The hard part of this site is that it is greasy and charged at once. The target is an L-dopachrome isomerase from Desulfatibacillum. Its helices offer a nonpolar patch (Phe27, Leu31, Ala79, Phe83) right beside acids (Glu75, Asp82, Glu87), with Lys23 and Lys78 close by. The neighboring loops add Asp89, Asp93, Arg94 and two prolines, Pro57 and Pro91. A binder has to fill the greasy part without leaving the charges unanswered.

Target: MPLIKIETNQAISEPARQGVMEKASAFVANLFGKTEQYVMVTLEPGKDMMFGATTGPTAQVTIKKIGLDAEKCSEYAKAVCDFLQQELDVPPDRVFAAFEDVNPKQLGWNGKTFG

The binder is an antibody Fv. H: marks its heavy chain and L: its light chain, numbered sequentially along each chain. Residues without a prefix belong to the target.

Starting design: VH: QVQLQQSGAELSKPGASVKMSCKASGYDFAYYAMHWIKQRPGQGLEWIGYIRPYDDEIEYNQNFKDKATLTADKSSSTAYMELSSLTSEDSAVYYCARGQLNFKYWGQGTTLTVSS VL: DIQLTQSPSSLAVSAGDNVTMSCKSSQSLLDDAGVFNYLAWYQQKPGQSPKLLIYWASSRYSGVPDRFTGSGSGTDFTLTISRVQVEDLAIYYCHQSGDGTTFGGGTKLEIK

A model of the two together, with the target as the first chain:
């Protein structure tokens, strides 16, 4: 049940946006050993963003997941940076990645919760 | 529209130094590392190092740390490589390339010939 | 240092053949999260700069024909070219970015 939100000041042409979302969905599924069935991707390009007092290329990624292992977040953060650099041309030192463990009783789908 | 335009062919003598350039366009030069790669005639590719213009972070292949000097000029969007104490083994094509995980963009190469 | 060994060093085939070439790494190129193999393939045609073909072991770069297929994980990687064409005459290099930057020695493909 991973949810990934990608916010960046990088421009992505409208024809390319679907391809980026598809790659992000596959990436998150692989990262957590899940199928894509319950993966949600939100892609927000072209945002007004500043990092380190400059407006150079930057991104923020938020990942929400039931049963997120905090001890693996450094590995996850590295993989997120690699993905953003490869697919969105964002330098890794200008990325924040935030990981949120979600209580299954507080995540709804199809009118029910997972818990 | 990313382009890397390298300086022209060089003919040098043993013991001299040479400085070649790689002018970048079509992207924000400061935020992406520029790599340099050597190819001797009929041989494979050998990574020399990179420079990131934003903060002048530099890394060298150990084999080149006493041979190559990397610099960058943000105002002209140009990366430079200087090779010192030239020998015949320095005769090669030298490429600049933009990347880190892989090299999507390459310059056309600068041929250096070191003749005795 | 990670070493990449490519084989064969050269091969000659007829147009329309399928070819396979190998790249072996002295260390695993799989990232700590188990998602990415830090292995790329490049094509260098005579007189030209190298061009990226495959990244992360199996992802085709934009504009690369689907007859080029990368596969493998960890230490053993393969580039397959189906229905080889005359314009595929080139040297093919593998490249790792897991620890520093290293290229394999190349595989030269000739068309009879």

In this design, L:Val35 and L:Phe36 cover the greasy patch, L:Tyr38 and L:Tyr55 hydrogen-bond to charged residues, and H:Arg52 and H:Arg98 form salt bridges with Asp93 and Asp89. The structures are computed, and so is every verdict on whether a change strengthens, weakens or preserves binding.

### H:p.Gln100Lys/L:p.Asp32Pro

It is H:p.Gln100Lys/L:p.Asp32Pro that is being evaluated, and the resulting binder is predicted to be tighter than the starting design. H:Gln100, in CDR-H3, hydrogen-bonds to Gln85 and packs against it; H:Lys100 keeps only the packing. L:Asp32, in CDR-L1, rests against Glu75, and L:Pro32 touches both Glu75 and Lys78. A likely factor is charge: the pair removes an acid and adds a base on a surface rich in acids. The two substitutions aren't separated, so neither gets sole credit. Both carry forward.

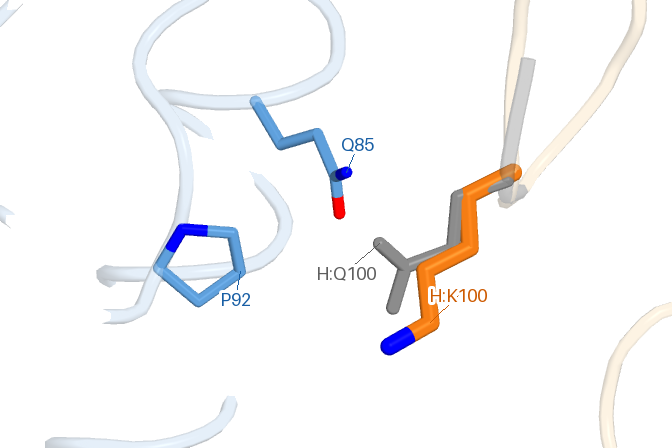
Close-up of H:p.Gln100Lys, with the old side chain in gray, the new one in orange and target residues Gln85 and Pro92 in blue. These views use one predicted model apiece and draw its polar contacts as dashes; the text counts only contacts that most of the models share.

### H:p.Tyr31Gln/L:p.Tyr55Leu

For this binder, H:p.Tyr31Gln/L:p.Tyr55Leu is predicted to hinder binding badly. In the best design so far, H:Tyr31 in CDR-H1 hydrogen-bonds to Thr54 and lies against Gly56, Pro57 and Arg94. L:Tyr55, a framework residue, hydrogen-bonds to Lys23 and Glu87 and packs on Gln86 and Glu87. The model can't place this variant reliably, so there are no new contacts to read. Presumably the loss of two aromatic rings at once matters, but the share of each is unknown. The best design stays as it was.

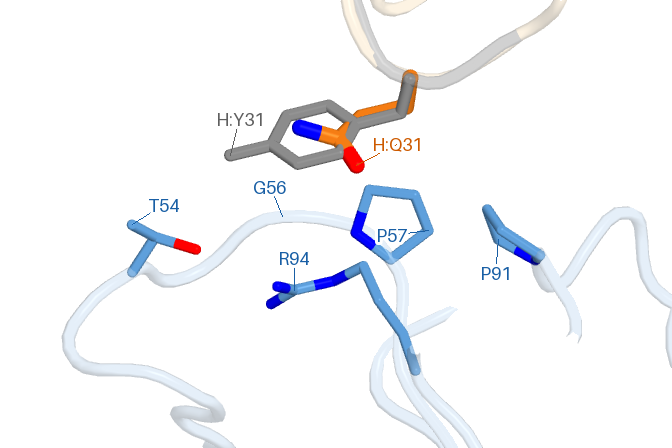
H:p.Tyr31Gln laid onto the earlier design's pose, near target residues Thr54, Gly56, Pro57, Pro91 and Arg94.

### H:p.Tyr31Phe/H:p.Tyr32Glu

Looking at H:p.Tyr31Phe/H:p.Tyr32Glu, the predicted binding verdict is strongly unfavorable. The first substitution removes only a hydroxyl, from the side chain that hydrogen-bonds to Thr54. The second is more drastic. H:Tyr32, also in CDR-H1, hydrogen-bonds to Gln10 and to the backbone of Asp89, and packs on Pro57, Asp89 and Pro91. A glutamate there would put a negative charge near Asp89, which is a plausible source of trouble. Again the model gives no trustworthy placement, so this rests on the old contacts alone. Neither substitution is kept.

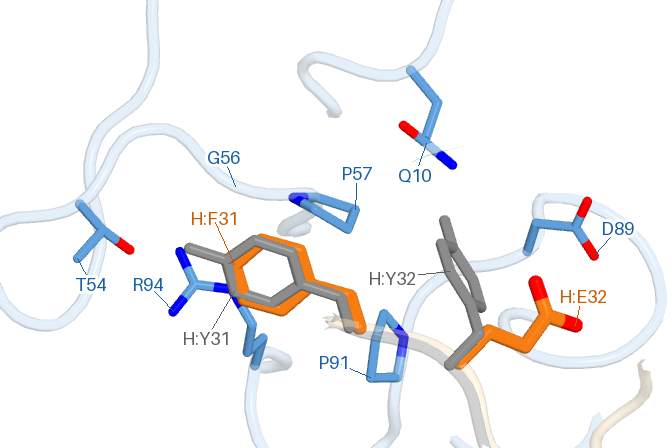
H:p.Tyr31Phe and H:p.Tyr32Glu laid onto the earlier design's pose, near target residues Gln10, Thr54, Gly56, Pro57, Asp89, Pro91 and Arg94.

### L:p.Phe36Val/L:p.Tyr55Lys

In the L:p.Phe36Val/L:p.Tyr55Lys variant, the bond with the target is predicted to be far weaker than in the best design so far. L:Phe36, in CDR-L1, packs on Phe27, Ala79, Asp82 and Phe83, the heart of the greasy patch. Valine is also nonpolar but much smaller, so it probably fills less of that space. L:Tyr55 again gives up its ring, this time for a flexible, positively charged chain, at a spot where it pairs with both Lys23 and Glu87. The variant's pose is too uncertain to show what replaces those contacts, and the design reverts.

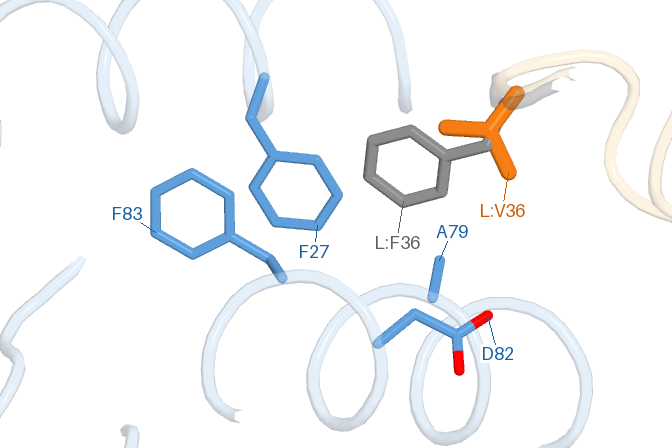
L:p.Phe36Val laid onto the earlier design's pose, near target residues Phe27, Ala79, Asp82 and Phe83.

### H:p.Ala33Glu/H:p.Asn102Thr

If the binder is given H:p.Ala33Glu/H:p.Asn102Thr, it will likely bind the target better. Position 33 in CDR-H1 has no steady contact with the target before or after, so the contacts say nothing about what the glutamate does. Position 102 in CDR-H3 is easier to read: H:Asn102 hydrogen-bonds to Gln86, and H:Thr102 keeps that bond while also packing on Gln86. Threonine's methyl group may account for the extra packing. Since the two were changed together, the gain belongs to the pair, and both join the best design.

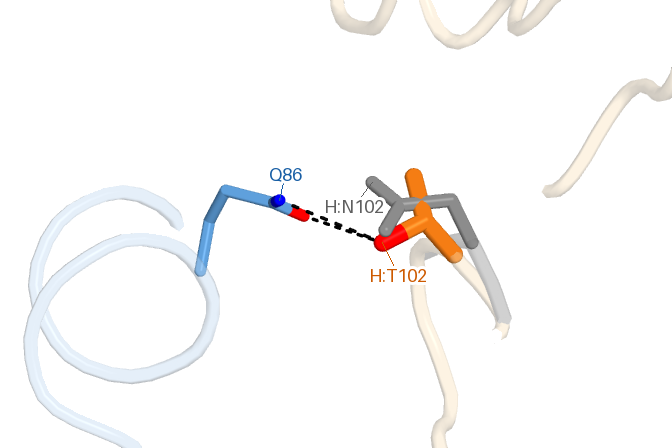
Close-up of H:p.Asn102Thr beside target residue Gln86.

### L:p.Tyr38Gln/L:p.Tyr55Gln

Scoring L:p.Tyr38Gln/L:p.Tyr55Gln suggests much poorer binding to the target. L:Tyr38, in CDR-L1, hydrogen-bonds to Lys78 and Asp82 and packs on Asp82; L:Tyr55 does a similar double job at Lys23, Gln86 and Glu87. Glutamine can still hydrogen-bond, but it has no aromatic ring, so polarity alone probably doesn't replace a tyrosine here. No dependable pose comes out of the model, so it is unclear which bonds, if any, survive. The best design keeps both tyrosines.

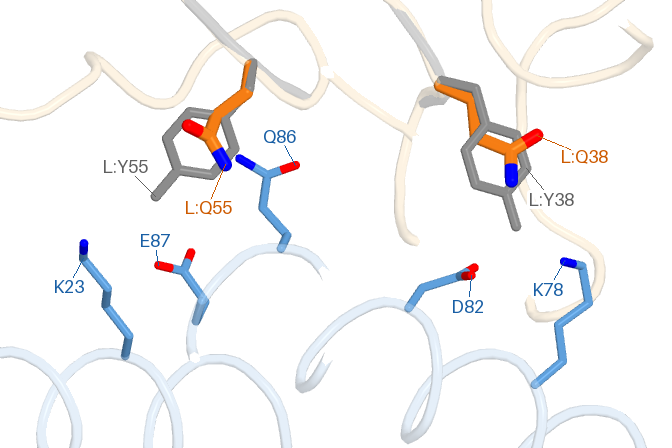
L:p.Tyr55Gln and L:p.Tyr38Gln laid onto the earlier design's pose, near target residues Lys23, Lys78, Asp82, Gln86 and Glu87.

### H:p.Leu101His/L:p.Ala33Ser

It is H:p.Leu101His/L:p.Ala33Ser that is being evaluated, and the resulting binder is predicted to be far looser than the best design so far. H:Leu101, in CDR-H3, packs on Asp82 and Gln85. H:His101 trades that packing for a hydrogen bond to Asp82. L:Ala33, in CDR-L1, packs on Glu75, while L:Ser33 makes only glancing contact with Leu31, Glu75 and Ala79. Nearby, H:Lys104 loses its salt bridge with Asp89 and L:Trp56 comes off Asp82. The new hydrogen bond evidently doesn't make up for these losses. Neither substitution is adopted.

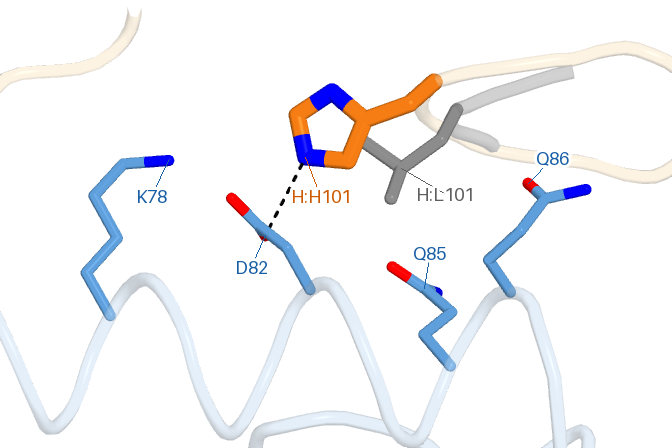
Close-up of H:p.Leu101His with target residues Lys78, Asp82, Gln85 and Gln86.

### H:p.Tyr31Leu/L:p.Phe36Leu

For this binder, H:p.Tyr31Leu/L:p.Phe36Leu is predicted to hinder binding. H:Leu31 still packs on Pro57 and Arg94 but loses the hydrogen bond to Thr54 and the contact with Gly56. L:Leu36 holds on to Phe27 and Ala79 but no longer reaches Asp82 or Phe83. H:Tyr32 also loses its bond to Gln10 and its packing on Pro57, and the salt bridge from H:Lys104 to Asp89 disappears. Leucine is greasy enough for both spots, so the missing rings are the likelier problem. Both aromatic residues stay in the best design.

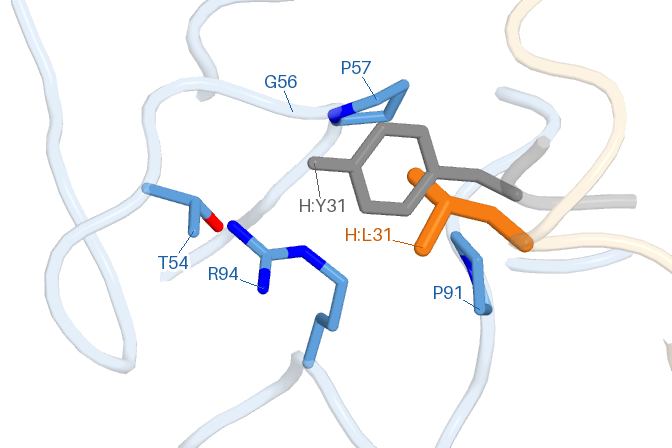
Close-up of H:p.Tyr31Leu with target residues Thr54, Gly56, Pro57, Pro91 and Arg94.

### H:p.Leu101Met/L:p.Ala33Ser

Looking at H:p.Leu101Met/L:p.Ala33Ser, the predicted binding verdict is unfavorable. H:Met101 is still nonpolar and still packs on Asp82, but it swaps Gln85 for Gln86. L:Ser33 again has only a loose hold, on Leu31 and Glu75. The neighbors shift too: L:Val35 comes away from Phe27 and Leu31, and L:Phe36 trades Asp82 for Asn30, while L:Trp56 picks up Phe27. The disturbed greasy patch may explain the loss, though the contacts can't say which substitution sets it off. The best design is unchanged.

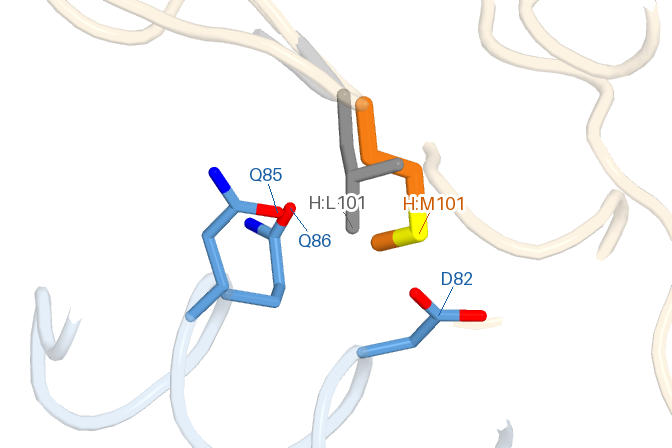
Close-up of H:p.Leu101Met with target residues Asp82, Gln85 and Gln86.

### H:p.Tyr32Val/L:p.Pro32Ile

In the H:p.Tyr32Val/L:p.Pro32Ile variant, the bond with the target is predicted to be weaker than in the best design so far. H:Val32 has no steady contact with the target, so the hydrogen bonds to Gln10 and the Asp89 backbone go, along with the packing on Pro57, Asp89 and Pro91. H:Tyr31 next door loses its bond to Thr54. On the light chain, L:Ile32 keeps Glu75 but drops Lys78, and L:Asp31 now sits close to Asp82, like charge against like. Valine is probably too small and too nonpolar to stand in for tyrosine. Neither change is kept.

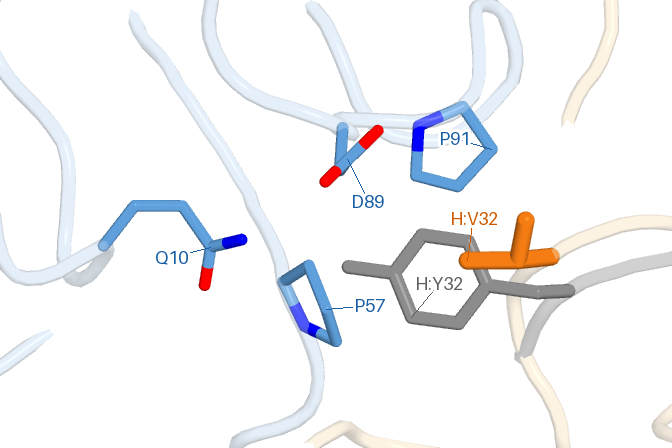
Close-up of H:p.Tyr32Val with target residues Gln10, Pro57, Asp89 and Pro91.

### H:p.Lys104Leu/L:p.Tyr38Phe

If the binder is given H:p.Lys104Leu/L:p.Tyr38Phe, it will likely bind the target worse. H:Lys104, in CDR-H3, forms a salt bridge with Asp89, hydrogen-bonds to the backbone of Gln86 and packs on Gln86. H:Leu104 has no steady contact at all. L:Phe38 keeps the ring against Asp82 but, without the hydroxyl, loses the hydrogen bonds to Lys78 and Asp82. Both substitutions strip polar groups from places where the target is charged, which probably costs binding. The best design retains the lysine and the tyrosine.

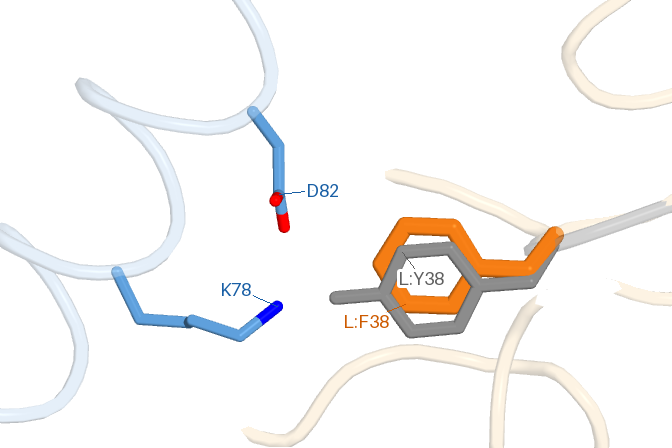
Close-up of L:p.Tyr38Phe with target residues Lys78 and Asp82.

### H:p.Leu101Thr/H:p.Lys104Asn

Scoring H:p.Leu101Thr/H:p.Lys104Asn suggests poorer binding to the target. H:Thr101 only grazes Asp82, Gln85 and Gln86, where leucine packed firmly. H:Asn104 is polar but uncharged and shorter, so the salt bridge with Asp89 is gone and just a light touch on Gln86 remains. L:Trp56 loses Asp82 as well. One gain, H:Lys100 packing on Pro92, doesn't appear to compensate. Smaller side chains at both positions probably leave this part of CDR-H3 short of contact. The design reverts.

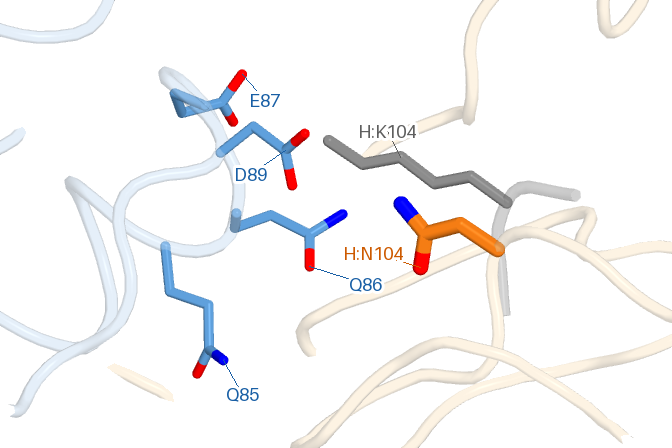
Close-up of H:p.Lys104Asn with target residues Gln85, Gln86, Glu87 and Asp89.

### H:p.Asp55Arg/L:p.Trp56Phe

It is H:p.Asp55Arg/L:p.Trp56Phe that is being evaluated, and the resulting binder is predicted to be tighter than the best design so far. H:Asp55, in CDR-H2, has no steady contact; H:Arg55 forms a salt bridge with Asp93 and packs on it. Nearby, H:Tyr54 gains a hydrogen bond to Arg94 and packs there, although H:Glu57 now sits uncomfortably close to Asp93. In CDR-L2, L:Phe56 keeps Asp82 and Gln86 but gives up Phe83 and Glu87. The visible gains are on the heavy chain, where a base now meets an acid, but the pair was tested as one. Both substitutions carry forward.

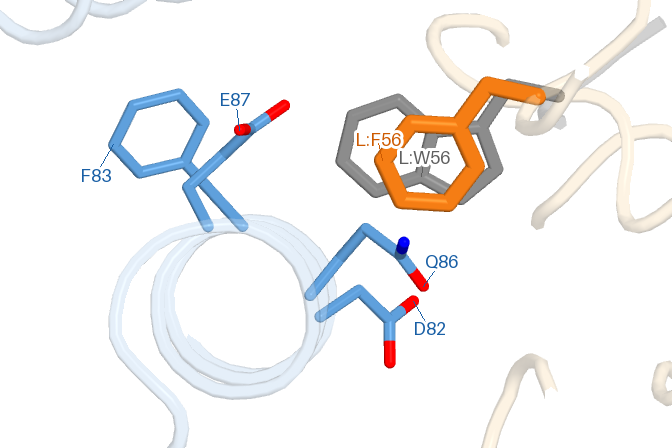
Close-up of L:p.Trp56Phe with target residues Asp82, Phe83, Gln86 and Glu87.

### H:p.Arg52Tyr/H:p.Arg55Glu

For this binder, H:p.Arg52Tyr/H:p.Arg55Glu is predicted to be roughly binding-neutral. That is surprising, since two salt bridges to Asp93 vanish from CDR-H2. H:Tyr52 replaces one with a hydrogen bond and packing on Asp93, while H:Glu55 puts a like charge near that acid. H:Glu57 no longer crowds Asp93, but H:Tyr32 loses Pro91 and H:Leu101 loses Gln85. The contacts don't fully explain why the sum comes out level. With no predicted gain, the two arginines stay.

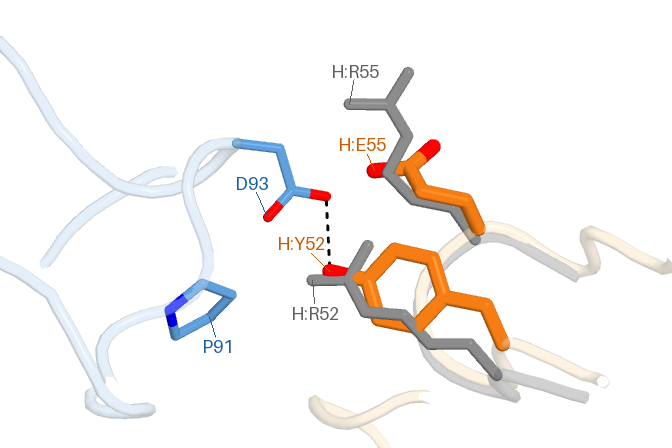
Close-up of H:p.Arg52Tyr and H:p.Arg55Glu with target residues Pro91 and Asp93.

### H:p.Lys100His/L:p.Phe36Met

Looking at H:p.Lys100His/L:p.Phe36Met, the predicted binding verdict is unfavorable. H:His100 still packs on Gln85 but loses Pro92, which H:Lys100 touches in the best design so far. L:Met36 keeps Phe27 and Ala79 and loses Asp82 and Phe83, the same two contacts that leucine gave up there. H:Leu101 also lets go of Gln85. Methionine is long and greasy but not aromatic, which may be why it falls short, though the histidine could share the blame. Neither is kept.

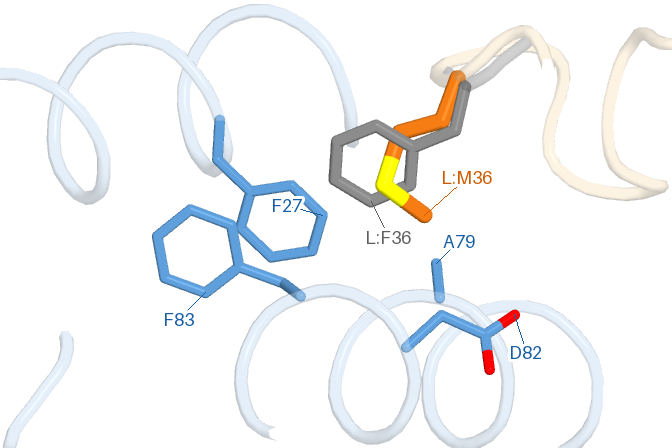
Close-up of L:p.Phe36Met with target residues Phe27, Ala79, Asp82 and Phe83.

### H:p.Tyr54Glu/L:p.Tyr55Asn

In the H:p.Tyr54Glu/L:p.Tyr55Asn variant, the bond with the target is predicted to be far weaker than in the best design so far. H:Tyr54 hydrogen-bonds to Arg94 and packs on it; H:Glu54 loses both contacts and instead sits near Asp93, acid beside acid. L:Asn55 still packs on Gln86, but the hydrogen bonds to Lys23 and Glu87 are gone. Asparagine is polar but probably too small to do tyrosine's work. Both sites lose contacts, so the blame can't be divided. The best design stands.

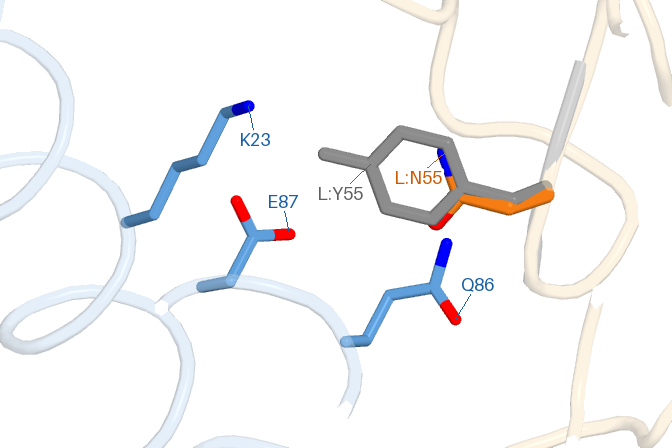
Close-up of L:p.Tyr55Asn with target residues Lys23, Gln86 and Glu87.

### H:p.Tyr31Val/L:p.Tyr55Trp

If the binder is given H:p.Tyr31Val/L:p.Tyr55Trp, it will likely bind the target much worse. H:Val31 packs on Pro57 and Pro91 but loses Thr54, Gly56 and Arg94. L:Trp55 is the informative one: it keeps an aromatic ring, yet it only packs on Gln86, with no hydrogen bond to Lys23 or Glu87. H:Lys104 also stops packing on Gln86. A ring without tyrosine's hydroxyl seems not to be enough at L:55, though the valine may contribute to the loss. Neither substitution enters the design.

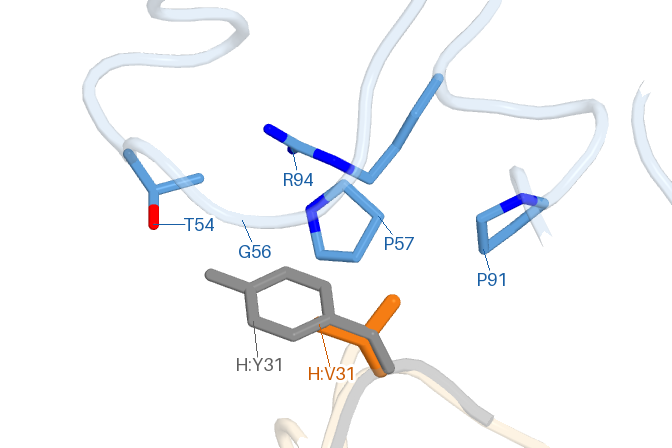
Close-up of H:p.Tyr31Val with target residues Thr54, Gly56, Pro57, Pro91 and Arg94.

### Where the design ends up

The overall best is the variant that introduced H:p.Asp55Arg/L:p.Trp56Phe, which also carries H:p.Ala33Glu, H:p.Gln100Lys, H:p.Asn102Thr and L:p.Asp32Pro. It is predicted to bind far better than the starting design.

Final design: VH: QVQLQQSGAELSKPGASVKMSCKASGYDFAYYEMHWIKQRPGQGLEWIGYIRPYRDEIEYNQNFKDKATLTADKSSSTAYMELSSLTSEDSAVYYCARGKLTFKYWGQGTTLTVSS VL: DIQLTQSPSSLAVSAGDNVTMSCKSSQSLLDPAGVFNYLAWYQQKPGQSPKLLIYFASSRYSGVPDRFTGSGSGTDFTLTISRVQVEDLAIYYCHQSGDGTTFGGGTKLEIK

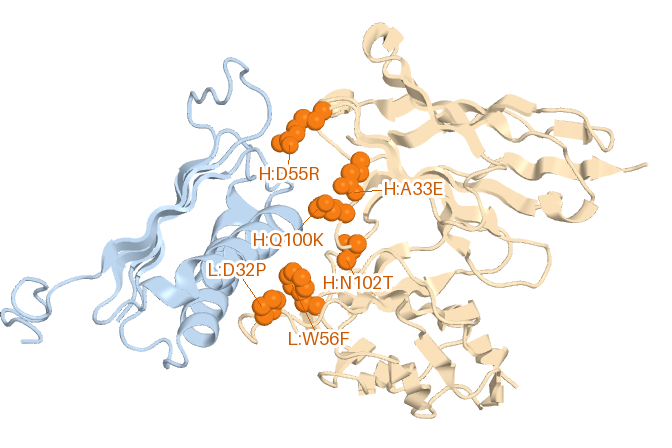
The whole final complex, with the target in pale blue, the binder in pale orange and the side chains that differ from the start as orange spheres.

### What this target wants from a binder

The predictions favor tyrosines that pack and hydrogen-bond at the same time. L:Tyr55 is the clearest case: leucine, lysine, glutamine, asparagine and tryptophan all come out far worse there, though always alongside a second substitution. H:Tyr31, H:Tyr32 and L:Tyr38 follow the same pattern, with the same caution. H:Tyr54 looks useful against Arg94, but was replaced only once, also in a pair.

At L:36, keep phenylalanine over the greasy patch. Valine, leucine and methionine all appear in losing pairs, and the two with a readable pose lose Asp82 and Phe83. At H:101, leucine is favored over histidine, methionine and threonine.

Opposite the acids, positive charge is the sensible default. H:Lys104 answers Asp89 and is favored over leucine and asparagine. H:Arg98 also pairs with Asp89, but was never varied. Around Asp93 the demand is looser: H:Arg52 and H:Arg55 both reach it, yet replacing them together is predicted to cost almost nothing.

Avoid trading an aromatic side chain for a small or merely greasy one, and be wary of placing new acids beside Asp89 or Asp93. Don't count on a single new hydrogen bond to repay lost packing, either.